# Fitting a helical minibinder to a DUF397 protein

How does a binder hold a surface where acidic side chains, exposed backbone and hydrophobic patches lie side by side? Charges need partners or water, backbone needs hydrogen bonds, and nonpolar groups need a close fit. This site on a DUF397 domain-containing protein from Pseudonocardiaceae poses all of these problems at once. Every structure and binding outcome here is computed, not measured.

Target sequence: MTATLGRAGWRISSYSSNGESCVDVDFTASGVEIRHSQHPHGPRIEFTADEWTAWLDEVGGGVVTNDNGAVTVRTYDGGWLVTAMRTSHELRYTIAEIDAFRRGVLDGEFSRENALAATP

Starting binder, 92 residues: NPLPATPEERRERERMEEGIKEIFEFLQRGYQLFQEDPSPEFANDLRIALEIFNRFLEEALKSPYLTPRARRLIRFSERLAARLRRLIRRGQ

The predicted pose of the binder on its target:
């Protein structure tokens, strides 16, 4: 997908480049989608802009609050099970994958403004 | 952006940044603990801490020595504090 089709392109945390998979993020005209980078044809979870901001606050804050409007998170054996409230689609992430994502969030990598400034 | 030049200015920046980090870590742990075991006494302790933290973070935002990373951490801290205040209110 390209930015000319209303999508900015799938991206992962800069902390994931060390051979680790991660939360894969794409900015769309209406909001944000996530998937697992190793499962590009697997489930996707959609966020509105407000839901994305709220979820990034939860991720960066390192707490499971489930107060974002889009997803619930359950911890399991050191990882996260992320479930879409609207569709029940699930994405499963390991501790290492979530840690890489959280580090990118804290560095500002996944706000729409910063993500769109960092071309492909 | 050029960093502050004097050793005294660098030490002050470092103290401020460590304080911001300590506040952030406190808020993370305080949120988790309050979610697990809310009590009026803990809520009051957290309200007092939140007032102290708000004052510190407001002063930190005035500093000309803050890095962009430290500013982001302040913003995450402020938003987490707001969530904690809401959590405390819901328990009343």

The binder meets the target with helices 1 and 3. On helix 1, F24 rests against target G61 and L106, while Q28, Y31, Q32 and Q35 follow the target from G61 to T65. On helix 3, F76 lies against target D57, G60, V105 and L106, and L80 meets target V63. Binder R69 and R72 engage target D107, while R79 and R83 pair with target D57 and E58, respectively.

Each step mutates the running best, which is initially this starting binder.

## The hydrophobic patch and its acidic rim

What happens when E25D, R29E and L80G are made together?

The variant is predicted to bind far worse and is dropped. Binder E25 and R29, on helix 1, have no lasting target contact beforehand, while L80 rests on target V63. Afterward the binder cannot be placed reliably, and this step alone cannot say which mutation is responsible.

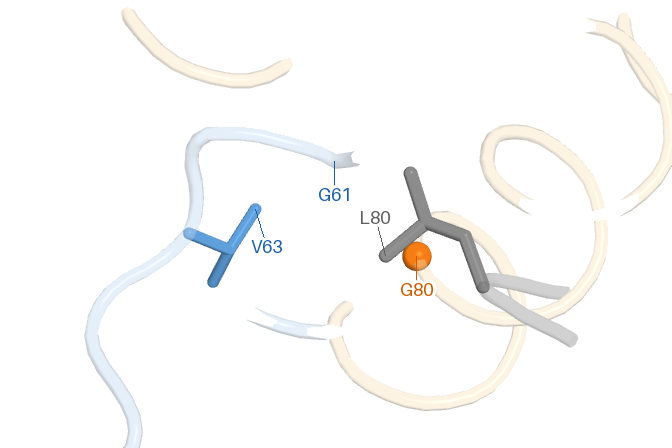
L80G near target G61 and V63, with the old side chain gray, the new one orange and target residues blue. Each close-up shows one of several predicted models, with close polar atoms joined by dashes; the text follows the consensus of the predictions, so the two can differ.

How does the charge reversal R72E fare on its own?

It is predicted to be deleterious, so the starting design stays. Binder R72 lies against target D107 and hydrogen-bonds to the backbone of L106 and D107, whereas E72 only contacts target G108. Glutamate cannot donate those hydrogen bonds, and its charge probably suits the nearby aspartate poorly.

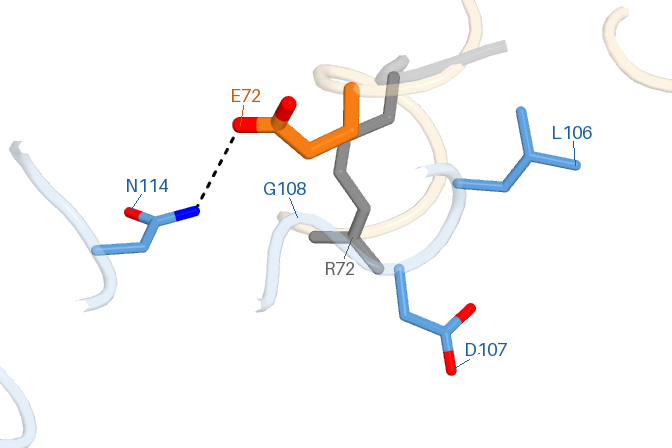
R72E beside target L106, D107, G108 and N114.

What follows from combining F24H, Q35E and R72H?

Predicted binding is much worse, and none is kept. The original side chains cover target G61 and L106 and hydrogen-bond to the target backbone at V64, L106 and D107. No dependable pose emerges for the variant. Histidine is more polar than phenylalanine and shorter than arginine, but the separate effects are unknown.

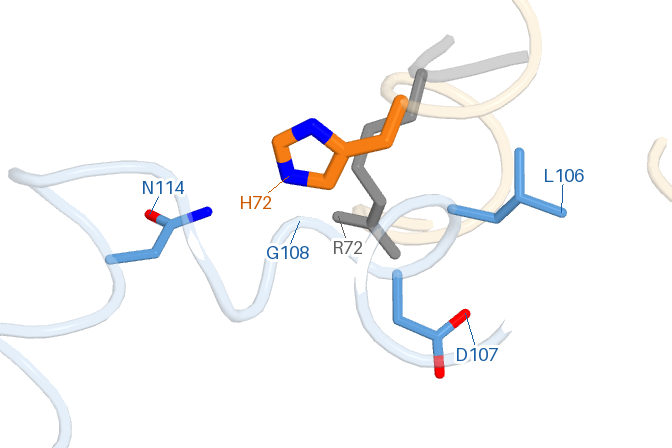
R72H with target L106, D107, G108 and N114.

How does the binder respond to Q35A, R72K and F76L?

This set is predicted to be strongly deleterious and is discarded. With the new arrangement uncertain, chemistry offers only possibilities. Alanine cannot make Q35's hydrogen bond to target V64, lysine keeps R72's charge without its branched hydrogen-bonding group, and leucine offers less surface than the F76 ring.

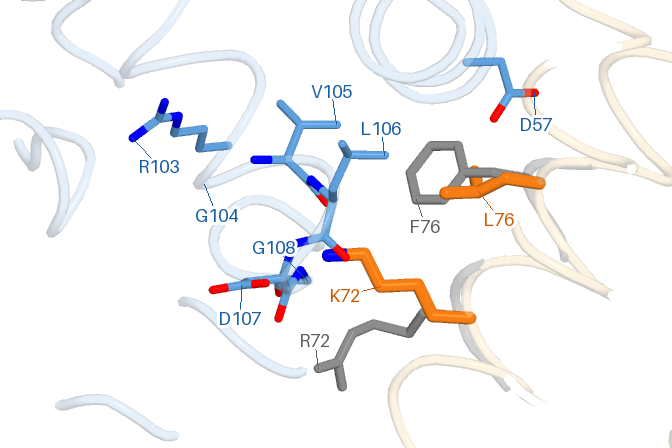
F76L and R72K, laid onto the earlier design's pose, with target D57 and R103 through G108.

## Around target G61 and L106

What is the effect of F24L, E25D and F56Y?

The variant is predicted to bind better and becomes the running best. Where binder F24 sits firmly against target G61 and L106, L24 only grazes these and target G60 and R102. Binder Q28 moves its hydrogen bond from the backbone of target G61 to that of G62, and binder L80 gains contact with G61. Binder positions 25 and 56 make no steady target contact before or after. The smaller residue at 24 may let helix 1 settle differently, though its effect is not isolated.

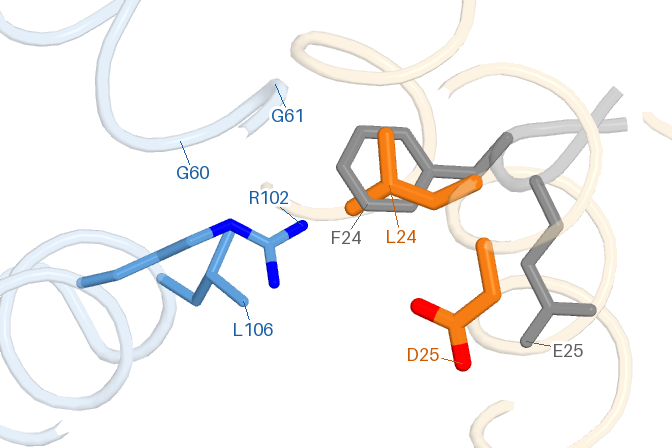
F24L and E25D with target G60, G61, R102 and L106.

Where do D25A, R72H and L73F lead?

Together they are predicted to bind far worse, leaving the running best unchanged. Beforehand, binder D25 has no stable target contact, R72 engages target L106 through G108, and L73 brushes L106. The variant has no trustworthy pose. Changing neighboring residues on helix 3 may disturb the fit at this edge.

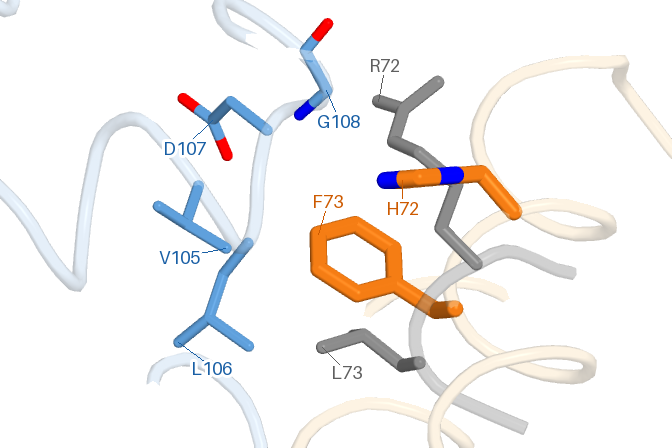
R72H and L73F near target V105, L106, D107 and G108.

What does L80G do alone?

It is predicted to be strongly beneficial and is carried forward. Binder L80 presses against target G61 and V63, which G80 only skims. Meanwhile binder Y31 gains contact with target V64 and a hydrogen bond to its backbone, and R83 gains packing against target E58. The Q28 hydrogen bond to target G62 and an R83 salt bridge to target D67 are lost.

Glycine usually destabilizes a helix, but removing bulk here may let the surrounding residues seat better. The first step also contains L80G, so suspicion there shifts toward R29E, although the backgrounds differ.

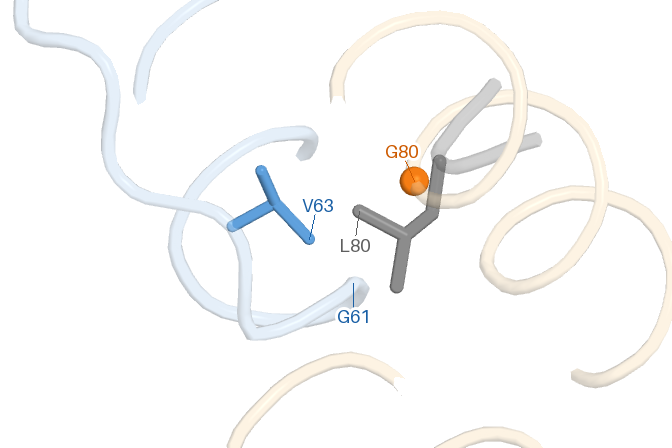
L80G beside target G61 and V63.

What comes of L24A, Q28D and F76L?

The design is predicted to bind much worse and is set aside. In the running best, L24 contacts target G61 and L106, Q28 lies against target G62 and hydrogen-bonds to R102, and F76 retains its original contacts. The variant cannot be positioned with confidence. Shrinking all three side chains plausibly removes too much contact surface.

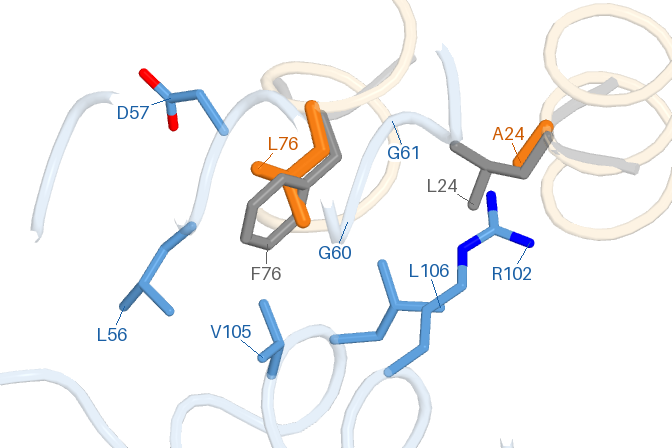
F76L and L24A, laid onto the earlier design's pose, with target L56, D57, G60, G61, R102, V105 and L106.

And what of L24Y, Q28M and L73F?

The combination is predicted to be highly deleterious and is not kept. Binder L24 and L73 both contact target L106, so aromatic rings might crowd it, and methionine gives up the Q28 amide that bonds to target R102. No reliable pose is available to check either idea.

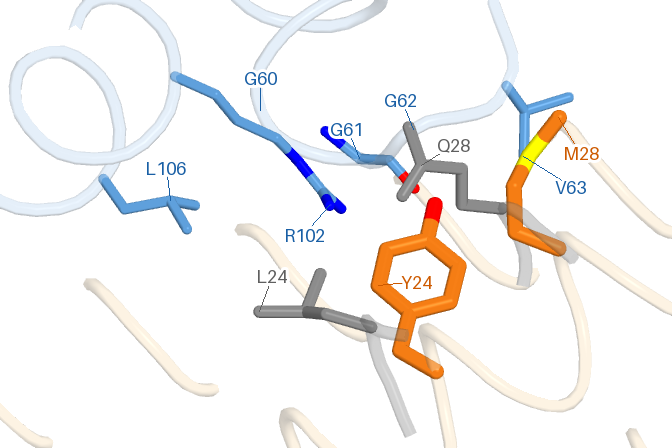
L24Y and Q28M, laid onto the earlier design's pose, with target G60 through V63, R102 and L106.

## The target loop from G62 to T65

How do L27R, Y31F and L84F affect the design?

It is predicted to bind far worse, and the running best stands. Binder F31 still covers target V63 and V64 but lacks the hydroxyl for the hydrogen bond to V64. Binder R27, like L27, makes only glancing contact near target G61, and F84 keeps L84's contact with target V63. The lost hydroxyl, new charge or added bulk could each contribute.

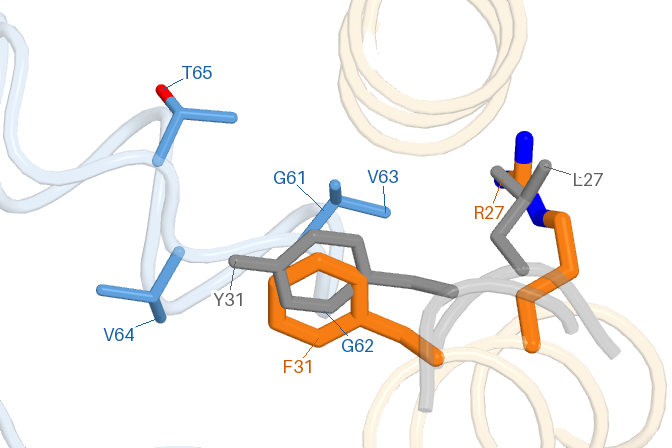
Y31F and L27R along target G61 through T65.

What results from Y31L, L73A and L84V?

These mutations are predicted to be strongly deleterious and are dropped. The binder shifts, with L31 meeting target T65 in place of V63 and V64, and V84 only brushing the loop. A73 still reaches target L106, but L24 no longer does, and Q28 trades target G62 and R102 for V64. The larger side chains may help hold the helices in register.

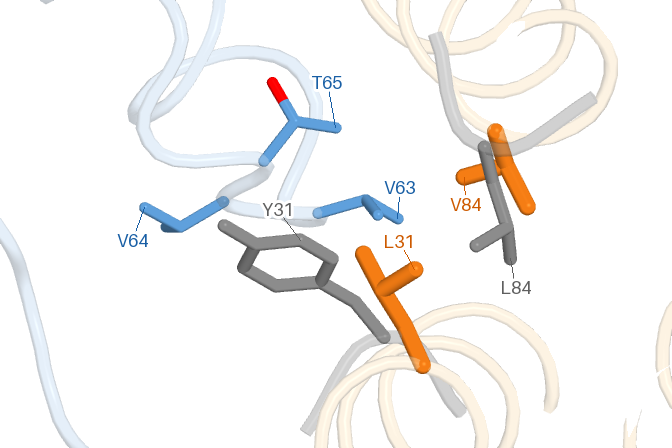
Y31L and L84V with target V63, V64 and T65, the old binder laid onto the new pose.

What happens with L3P, N54S and L87A?

The set is predicted to be beneficial, and all three join the running best. Binder positions 3, in a loop, and 54, on helix 2, have no persistent target contact in either form. On helix 3, A87 lightly touches target T65, where L87 has no steady contact. Binder Y31 gains target T65 but loses its hydrogen bond to V64, and L84 loosens from target V63. These contacts do not clearly explain the gain, though they suggest that the Y31 hydrogen bond is dispensable.

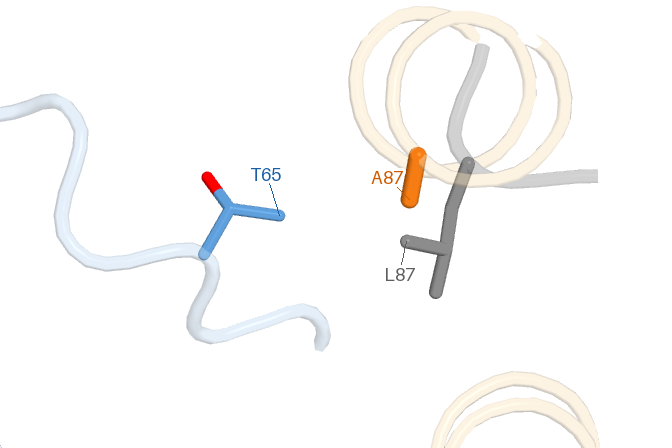
L87A beside target T65.

## Along binder helix 3

How does the design fare with R72A, L73F and R79F?

It is predicted to bind much worse and is discarded. Binder A72 loses the arginine's contacts with target D107 and G108, and F79 loses target D57. F73 reaches beyond target L106 to R102 and R103, but the pose moves and helix 1 gives up contacts at target G61, G62 and V64. Extra contact in one place appears not to offset the wider disruption.

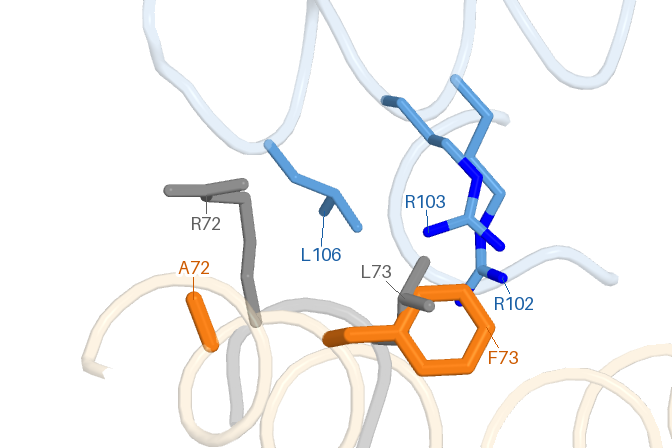
L73F and R72A with target R102, R103 and L106, the old binder laid onto the new pose.

What does the single mutation L73V do?

It is predicted to be strongly deleterious, so leucine stays. Either residue contacts target L106, but with valine, binder Q28 loses its hydrogen bond to target R102 and Y31 loses target V64. Binder L84 regains target V63, while R69 approaches the like charge of target R103. Leucine's particular reach and shape may set how the whole binder sits.

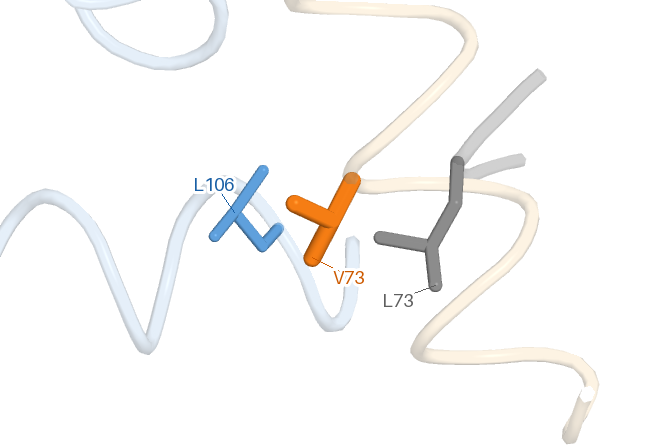
L73V next to target L106.

What about R79L by itself?

This mutation is predicted to be neutral and is not adopted. Binder L79 keeps the arginine's packing against target D57 but cannot form its salt bridge. That ion pair probably adds little, as is common when water competes for both charges.

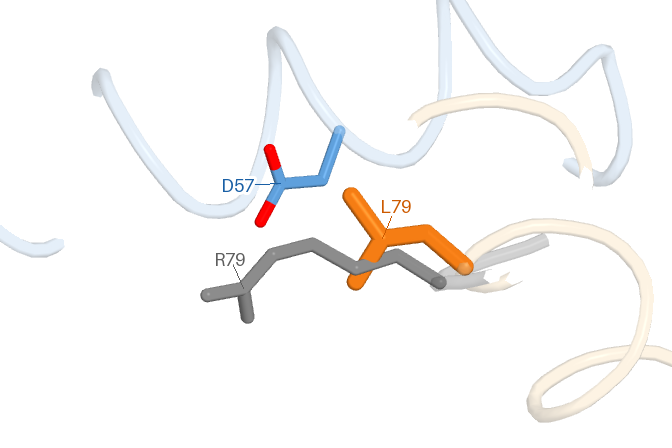
R79L next to target D57.

What is the outcome of F76Y, R83F and L84W?

The variant is predicted to bind far worse and is not kept. Binder Y76 retains the contacts of F76. F83 lies against target V63 and T65, having lost the arginine's salt bridge to target E58 and hydrogen bond to the A54 backbone, and W84 loses a faint contact with target V63. The pose shifts and helix 1 sheds contacts, even as binder R75 and R79 form new salt bridges. Losing R83 is a plausible cause, but it is not tested alone.

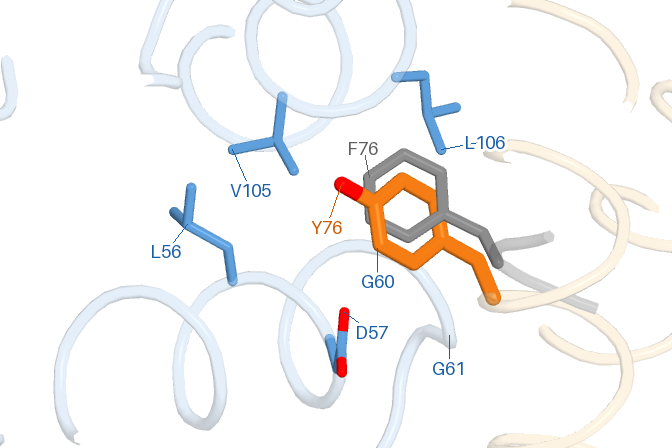
F76Y among target L56, D57, G60, G61, V105 and L106.

## The whole interface

The best design overall carries L3P, F24L, E25D, N54S, F56Y, L80G and L87A, and is predicted to bind far better than the start.

Final sequence: NPPPATPEERRERERMEEGIKEILDFLQRGYQLFQEDPSPEFANDLRIALEIFSRYLEEALKSPYLTPRARRLIRFSERGAARLRRAIRRGQ

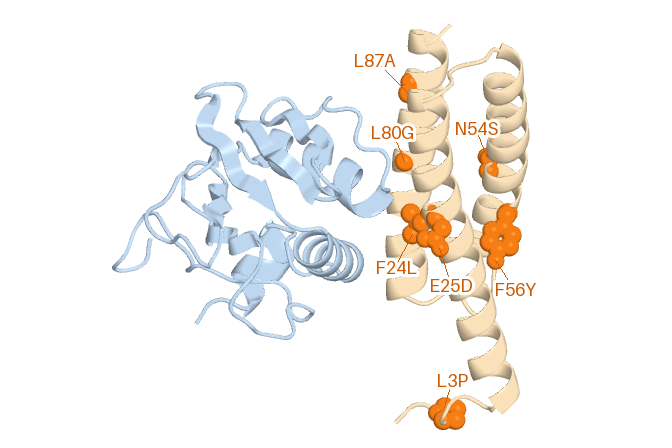
The final complex, with the target pale blue, the binder pale orange and side chains that differ from the start as orange spheres.

On binder helix 3, the predictions favor glycine over leucine at 80, facing target G61 and V63, leucine over valine at 73, against target L106, and arginine over glutamate at 72, beside target D107. Each preference rests on a single mutation. Position 79 accepts either arginine or leucine against target D57.

Combined mutations give less certain support to binder F76 across target G60, V105 and L106, and to R83 at target E58. On helix 1 they favor a medium hydrophobic residue at 24, glutamine at 28 near target R102, and tyrosine at 31 along target V63 to T65. Binder R69 and R90 add modelled salt bridges to target D107 and D67, though their value is untested.

Overall, the predictions favor closely fitted nonpolar side chains bordered by arginines. They argue against bulk at binder position 80, negative charge at 72, and resizing several interface side chains at once.